Researcher: This site sets greasy helical surfaces beside loops bearing lysine and arginine, so a binder has to cover hydrophobic side chains while accommodating nearby charges. The target is mitochondrial ATP synthase regulatory component factor B from Rhabditida, possibly a single domain of it, and the binder is a 78-residue minibinder.

Target sequence: MMGIRRLQDKFIVALGQHNIPGLRWVLEGFNYYDTQRVKEVGAERAAAEWIVRCGGKVKFAEIGDNFDDYNVLIKRTAQLDPRVPADNVTIETIWAENASVTGFGCRHFENLKSIKNAHFIGCKNLHDFGIEYIGQHVGDRLKVLQISDCRRITEFGLEHLKYFSALDRLILTNLKGVHGKSKMAEKLQKMPALQNTKLEIDI

Starting binder: SYKEERREILDDAESLLRIAERPRMNPEFEREILKTFLKVMKGFLSPDDYKELVDMVEKGKSLKEAIKFAIRVLRRSQ

Here is the predicted structure of the unmutated complex.
């Protein structure tokens, strides 16, 4: 209940700041980076809440279960005290499969400490800008990145892969918005940040 | 172009459906989203389909149900 009221308040703020009619501003309300919530529960839990409310799944390094139900996530993490080190959780893996994440929402990658795997599959509102945010904040430690069936990603978004210097695997499949696919694939093979990366490219 | 705008609105609606399928919303909040949804759909649905959508909402159908209907209609007309 309290989480829903909080989202309603965020819609009011977003509307006042952007004055953008249409469904897009509603979606950005669910992607809003809530600095007060981050102060209350920390960046890791706030990001997990974001992913799960947008229809994704998360795995914390410290907990065996995966979380894909918002109420289950809140109930499980409500038992944790962010001020107690033994209660801290860090995200290991994000699966955003057909999730309602946006480029703006990718600010939630800020200050994630243990993330290793990020999968974006069928994210219809994930823009190029989101890739840049992810790369700038966690690109030096992310081990697996998948971007598949994300129709808004273009060849310009793939230029941001230069920030992902720690990848073991990069999976790029079915990216309908990318033009010059052969040239982009060649460029990715020569990209210095990806020199030790297994490239699974079928764009 | 109108065709490109229809594709974008379909993508946005599918994303909103994903959210609407998950947590139960505050009824007041759901009603505000429904108002916005109806306003947007008026520009993309035929008059007959729009009337059917409005009727669903007035009869108390959920945001999820309204979005599913609109997606079905939008997909049929490309």
């Amino acid at each position: 209940m309290m989480g829903i009221r909080r989202l309603q308040d965020k819609f009011i703020v977003a509307l006042g700041q952007h004055n953008i009619p249409g469904l897009r501003w509603v979606l950005e309300g669910f992607n809003y980076y809530d600095t007060q919530r981050v102060k209350e529960v920390g960046a890791e839990r706030a990001a997990a809440e974001w992913i799960v409310r947008c229809g994704g799944k998360v795995k914390f390094a410290e907990i065996g279960d995966n979380f894909d139900d918002y109420n289950v996530l809140i109930k499980r993490t409500a038992q944790l005290d962010p001020r107690v080190p033994a209660d801290n959780v860090t995200i290991e893996t994000i699966w955003a499969e057909n999730a309602s994440v946006t480029g703006f929402g990718c600010r939630h990658f800020e200050n994630l400490k243990s993330i290793k795997n990020a999968h974006f599959i069928g994210c219809k509102n994930l823009h190029d800008f989101g890739i840049e945010y992810i790369g700038q904040h966690v690109g030096d430690r992310l081990k697996v990145l998948q971007i598949s069936d994300c129709r808004r990603i273009t060849e310009f978004g793939l230029e941001h892969l230069k920030y992902f210097s720690a990848l073991d695997r990069l999976i790029l499949t079915n990216l309908k918005g990318v033009h010059g696919k052969s040239k982009m694939a060649e460029k990715l093979q020569k990209m210095p940040a990806l020199q030790n990366t297994k490239l699974e490219i079928d764009i | 172009s109108y065709k490109e705008e229809r594709r974008e609105i379909l993508d946005d609606a599918e994303s909103l459906l994903r959210i609407a399928e998950r947590p139960r919303m505050n009824p007041e909040f759901e009603r505000e989203i429904l108002k916005t949804f109806l306003k947007v759909m008026k520009g993309f649905l035929s008059p007959d389909d729009y009337k059917e959508l409005v009727d669903m909402v007035e009869k108390g159908k959920s945001l999820k149900e309204a979005i599913k209907f609109a997606i079905r209609v939008l997909r049929r007309s490309q």

Modeller: Every structure and outcome here comes from a structure prediction model, and none has been tested experimentally. Initially, the binder's first helix runs along target L23, L27 and S100 and reaches the basic loops, while its second helix meets target Q8, F11, V26 and F30. Residues belong to the binder unless we call them the target's.

Researcher: The first trial is D11E. In the first helix, D11 rests against target K124 and forms a salt bridge with target R151. What does a longer acid do?

Modeller: The calculation disfavors it, and the binder can no longer be placed reliably. The charge is unchanged, so the extra methylene may put the carboxylate in an unsuitable spot.

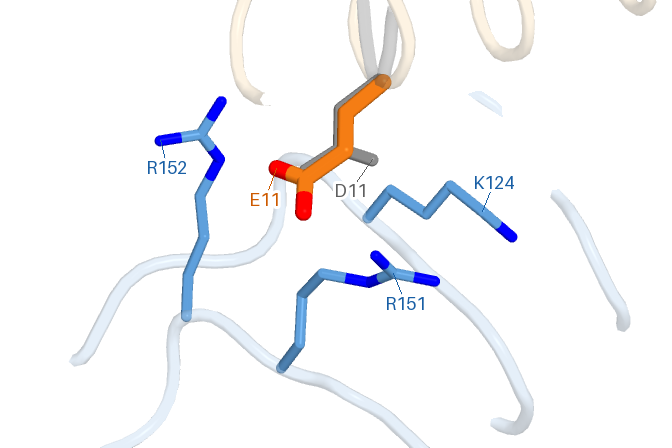
D11E, overlaid on the earlier pose near target K124, R151 and R152, with the old side chain gray, the new one orange and target residues blue. Here and below, any dashes link polar atoms that lie close in one sampled model; only those that persist from model to model count as bonds in the text.

Researcher: What about D12L with R18Y, in the same helix? D12 touches target L23 and L27, pairs with target R24 and R152, and hydrogen-bonds to target N125. R18 hydrogen-bonds to the backbone of target G55, E97 and N98.

Modeller: This pair is disfavored, again with an uncertain placement. Leucine cannot form salt bridges, and tyrosine lacks arginine's spread of hydrogen-bond donors. Either loss could be responsible.

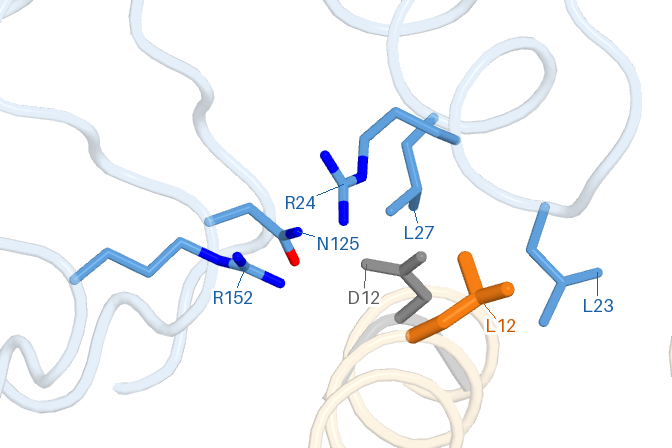
D12L, overlaid on the earlier pose near target L23, R24, L27, N125 and R152.

Researcher: And I19V? I19, late in the first helix, lies against target F30 and S100.

Modeller: The calculation has no real preference, so isoleucine stays. Valine keeps target F30 but loses S100, and this design seems to tolerate the shorter reach.

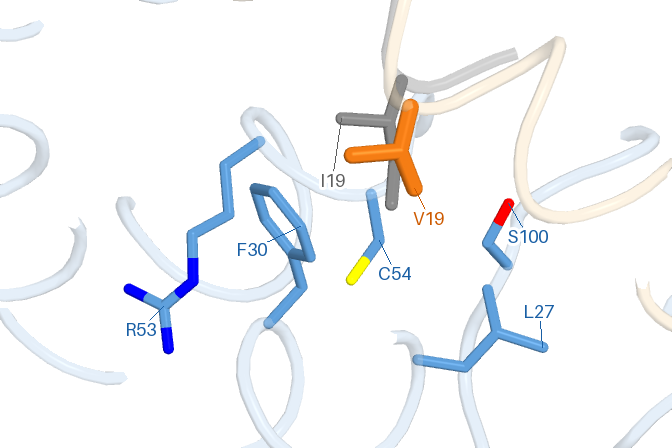
I19V beside target L27, F30 and S100.

Researcher: Next is F29T, in the second helix, where the ring meets target Q8, F11 and F30.

Modeller: It is favored by the calculation and becomes the best design so far. T29 hydrogen-bonds to target D9 and touches target I12. The ring may have been too bulky to sit comfortably against that target helix.

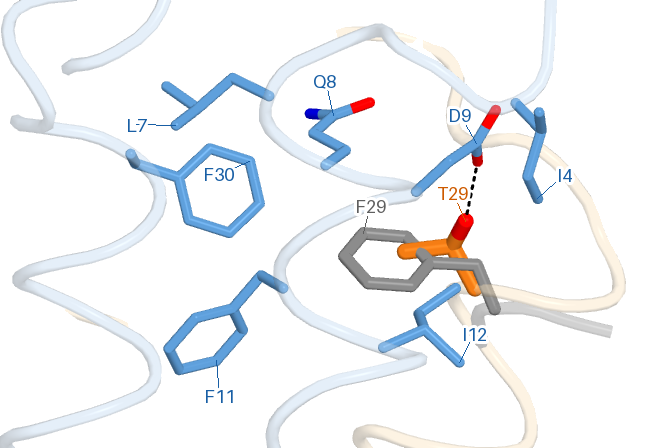
F29T among target Q8, D9, F11, I12 and F30.

Researcher: In the loop between the helices, R24 grazes target N71 and N26 grazes target D9. How do R24P and N26I fare?

Modeller: Together they are favored, and both carry forward. I26 settles against target R5 and D9, P24 finds no lasting partner, and T29 loses target I12. Proline may stiffen the loop while isoleucine adds buried surface, but their contributions cannot be separated.

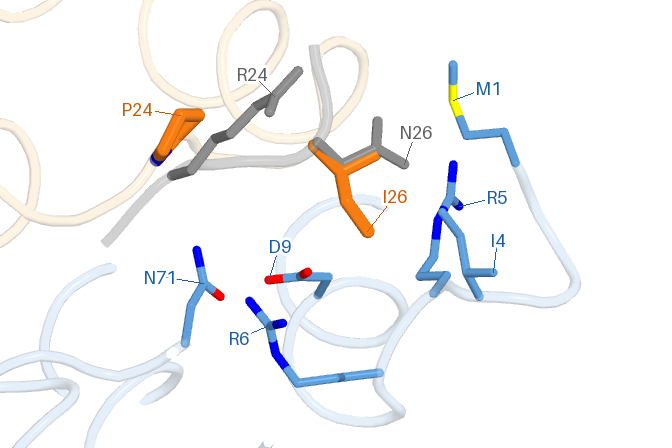
N26I and R24P near target R5, D9 and N71.

Researcher: I19V comes up again on this newer design, with I19 still against target F30 and S100. What happens?

Modeller: This time the calculation disfavors it. Valine again keeps only target F30, although M25 now reaches that ring too. The contacts do not explain the different outcome; perhaps the missing methyl matters more alongside the altered loop.

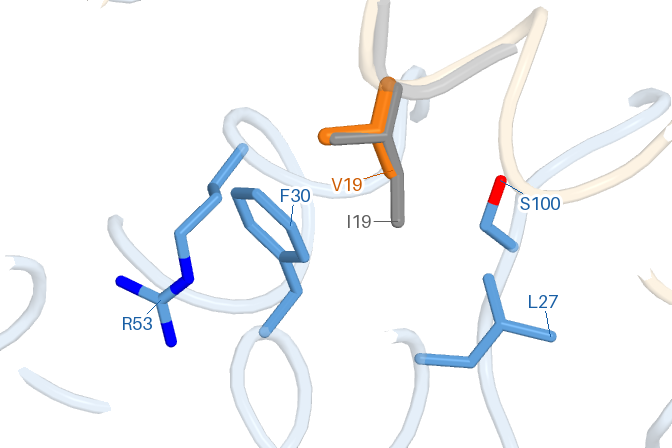
I19V near target L27, F30, R53 and S100.

Researcher: How about V40I? V40, in the second helix, covers target G22 and L23.

Modeller: That is disfavored, so valine remains. Isoleucine keeps the same partners and M25 gains target F30, but E28 loses target V13 and T36 loses target W25. Its shape may nudge the second helix out of position.

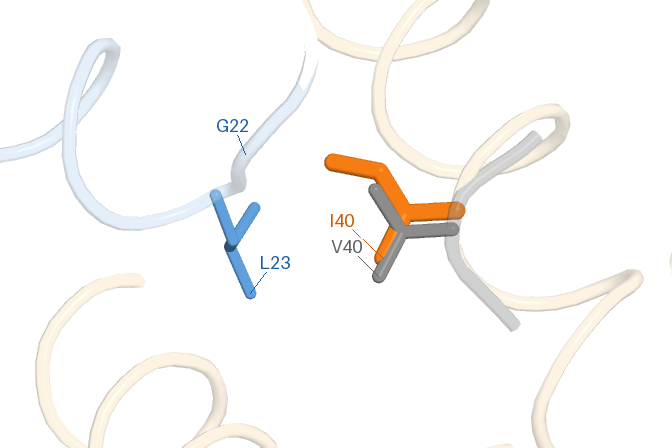
V40I against target G22 and L23.

Researcher: R22 ends the first helix and leans on target G55. What does R22N do?

Modeller: The calculation favors it, giving a new best design so far. N22 hydrogen-bonds to the backbone of target D68 and Y70, and M25 gains target F30. A short amide plausibly suits this exposed backbone, and it also removes a positive charge near target R53.

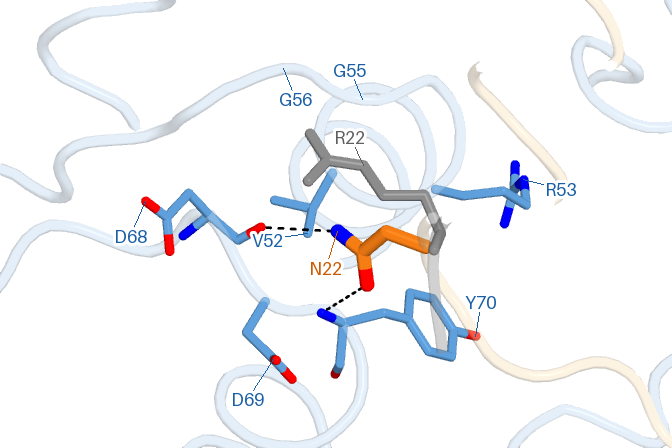
R22N near target R53, G55, D68 and Y70.

Researcher: Now D11F with E32D. D11 forms salt bridges with target R151 and R152, and E32, in the second helix, touches target V13.

Modeller: The combination is strongly disfavored and leaves the binding mode unresolved. Replacing an acid with a ring beside arginines is a likely cost, though shortening E32 could contribute.

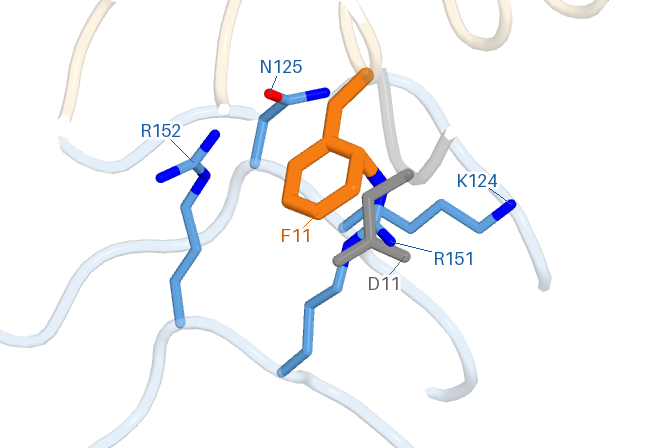
D11F near target K124, N125, R151 and R152.

Researcher: What of L16H with I26V? L16, midway along the first helix, contacts target L27, and I26 contacts target I4 and R5.

Modeller: The calculation disfavors these by a wide margin, and no dependable arrangement emerges. Burying polar histidine against leucine could be costly, but this trial alone cannot clear valine.

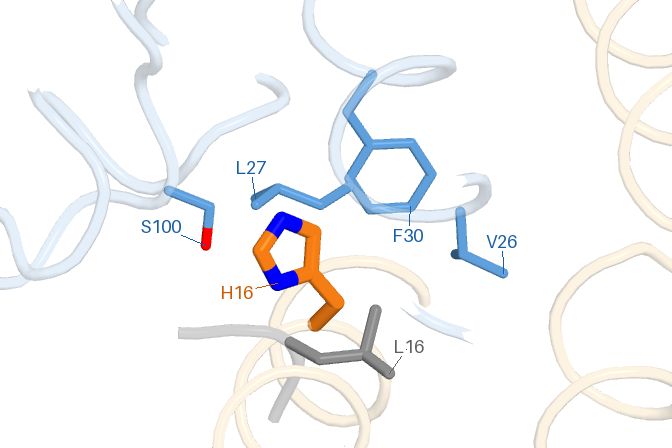
L16H near target V26, L27, F30 and S100.

Researcher: Then E8R with N22Q? E8, in the first helix, brushes target R24 and R152, while N22 has its hydrogen bonds to the target backbone.

Modeller: They are disfavored, and neither is kept. R8 skims target R152, and Q22 trades the hydrogen bonds for contact with target R53. Salt bridges from D12 to target R24 and from E14 to target R151 disappear, as does R18's packing against target N98. Charge repulsion, the longer amide or both may be at fault.

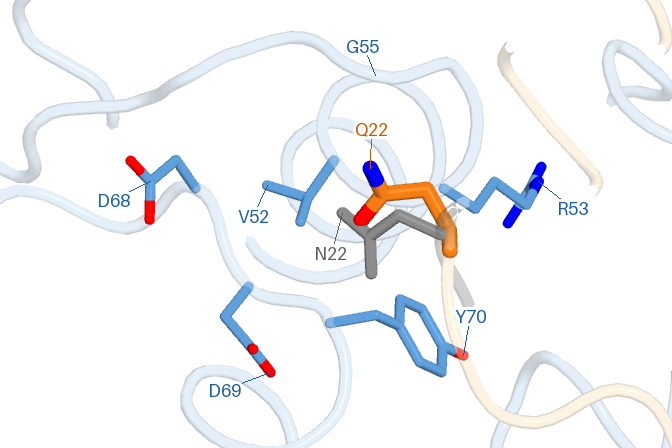
N22Q near target R53, G55, D68 and Y70.

Researcher: T29 now makes only glancing contact with target D9, I12 and V13. How does T29L compare?

Modeller: Leucine is favored by the calculation and carries forward. It nestles against target Q8, F11 and I12, although E14 loses its salt bridge with target R151. Leucine probably fills this largely hydrophobic space better than threonine, without the rigid bulk of phenylalanine.

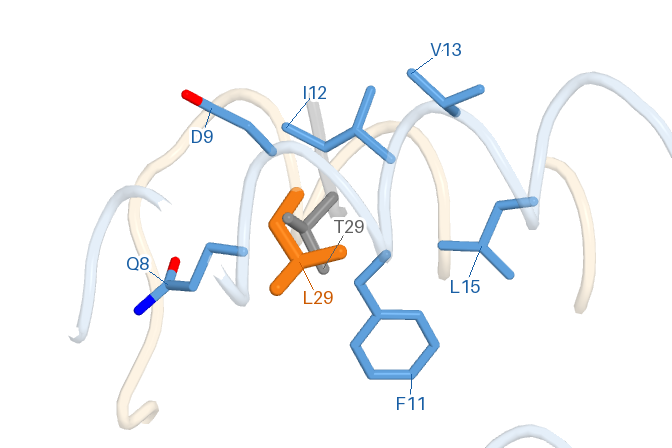
T29L among target Q8, F11, I12 and L15.

Researcher: Neither R7 in the first helix nor P23 in the loop holds a consistent target contact. What follows from R7Q with P23F?

Modeller: The calculation favors the pair, which becomes the best design so far. F23 fits among target Q8, F30, R53 and Y70, while Q7 lightly touches target R151 and R152. N22 gains target G55, L29 gains target F30 and T36 gains target P21, whereas P24 gives up target F30 and R53. The ring may fill an aromatic pocket, and glutamine may ease repulsion from the arginines; neither change is isolated.

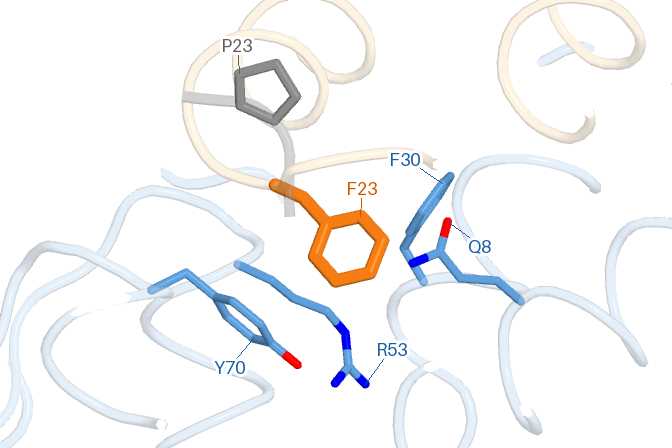
P23F among target Q8, F30, R53 and Y70.

Researcher: What about I9F with L16Y? In the first helix, I9 rests on target L23 and L16 on target L27.

Modeller: These are heavily disfavored. F9 keeps target L23, but Y16 shifts from target L27 to V26 and F30, and E14 no longer lies against target K124. Either ring might crowd the interface and displace the helix.

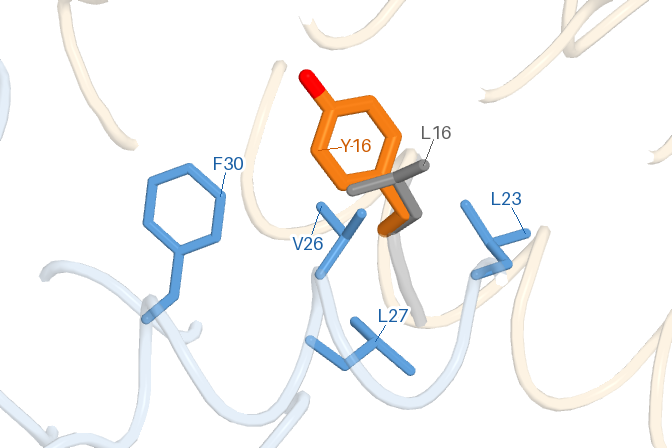
L16Y near target L23, V26, L27 and F30.

Researcher: And I9S alone, at that same contact with target L23?

Modeller: It is neither favored nor disfavored, and I9 stays. Serine only just reaches target L23, which suggests this contact contributes little.

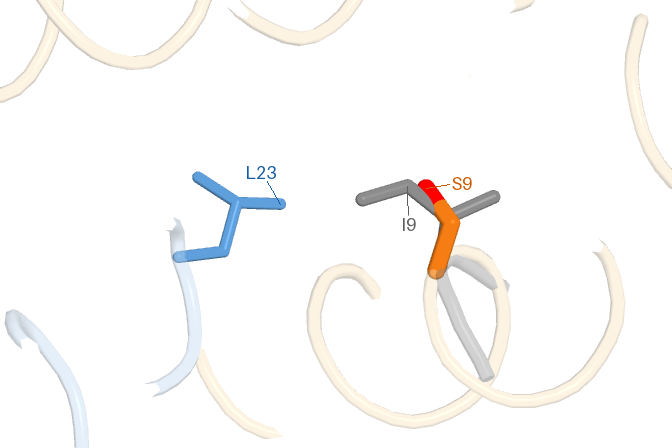
I9S beside target L23.

Researcher: I26 now touches target R5, Q8 and I12, with a backbone hydrogen bond to Q8. What does I26M do?

Modeller: The calculation rates it about the same, so it is not adopted. Methionine loses target I12 but keeps the rest, including the hydrogen bond, which needs no particular side chain.

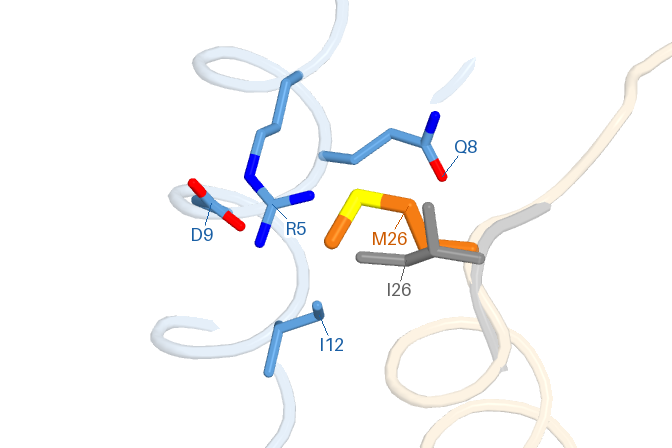
I26M near target R5, Q8, D9 and I12.

Researcher: Does I26V by itself differ, starting from those same contacts?

Modeller: It also makes little difference, and I26 remains. Valine keeps the same partners as methionine. That points toward histidine as the trouble in the L16H and I26V pair, although the surrounding design has since changed.

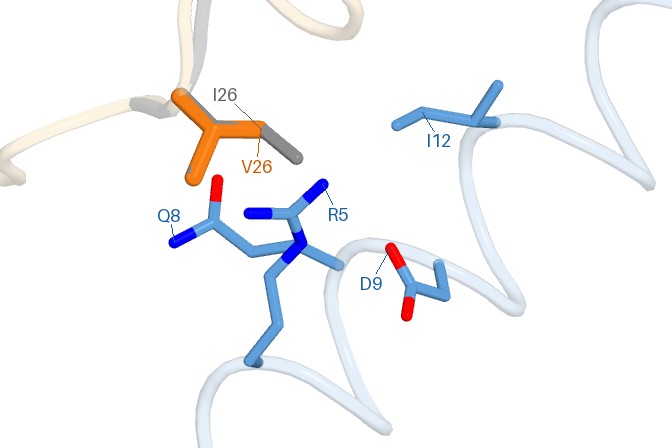
I26V near target R5, Q8, D9 and I12.

Researcher: And V40L, where valine still covers target G22 and L23?

Modeller: The calculation is indifferent, so V40 stays. Leucine keeps both partners, while T36 moves from target P21 to I20. Size alone therefore seems not to explain the isoleucine result; branching or the different background may matter.

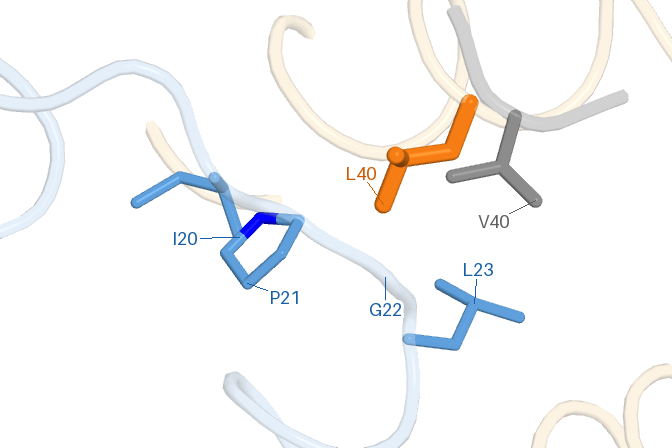
V40L near target I20, P21, G22 and L23.

Researcher: Which design comes out best overall?

Modeller: The one carrying R7Q, R22N, P23F, R24P, N26I and F29L. The calculation favors it far above the start and predicts its interface with confidence.

Final binder: SYKEERQEILDDAESLLRIAENFPMIPELEREILKTFLKVMKGFLSPDDYKELVDMVEKGKSLKEAIKFAIRVLRRSQ

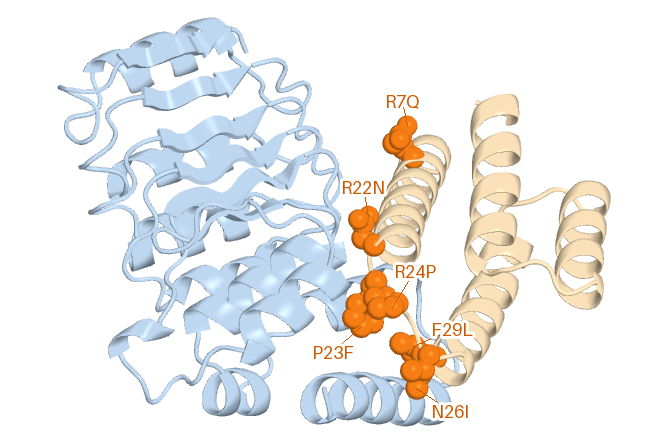
The final complex, with the target pale blue, the binder pale orange and side chains that differ from the start as orange spheres.

Researcher: What does this target want from a binder?

Modeller: The predictions favor acids facing its basic loops: a short aspartate at 11 for target R151 and R152, with D12 pairing with target R24 and E14 with target K124. S15 and R18 supply hydrogen bonds around target N125 and N98. They favor aliphatic L16 and I19 over target L27 and F30, and leucine at 29 against target F11 and I12. Around the loop, they favor asparagine at 22 and, as parts of paired changes, phenylalanine at 23, proline at 24 and a hydrophobic residue at 26. Position 9 tolerates serine, and 40 accepts valine or leucine.

They argue against lengthening D11 and against phenylalanine at 29, and against valine at 19 or isoleucine at 40 in some backgrounds. Less certainly, since these changes came in pairs, they advise against removing the acids or R18, adding positive charge near the target's arginines, and putting a ring at 16.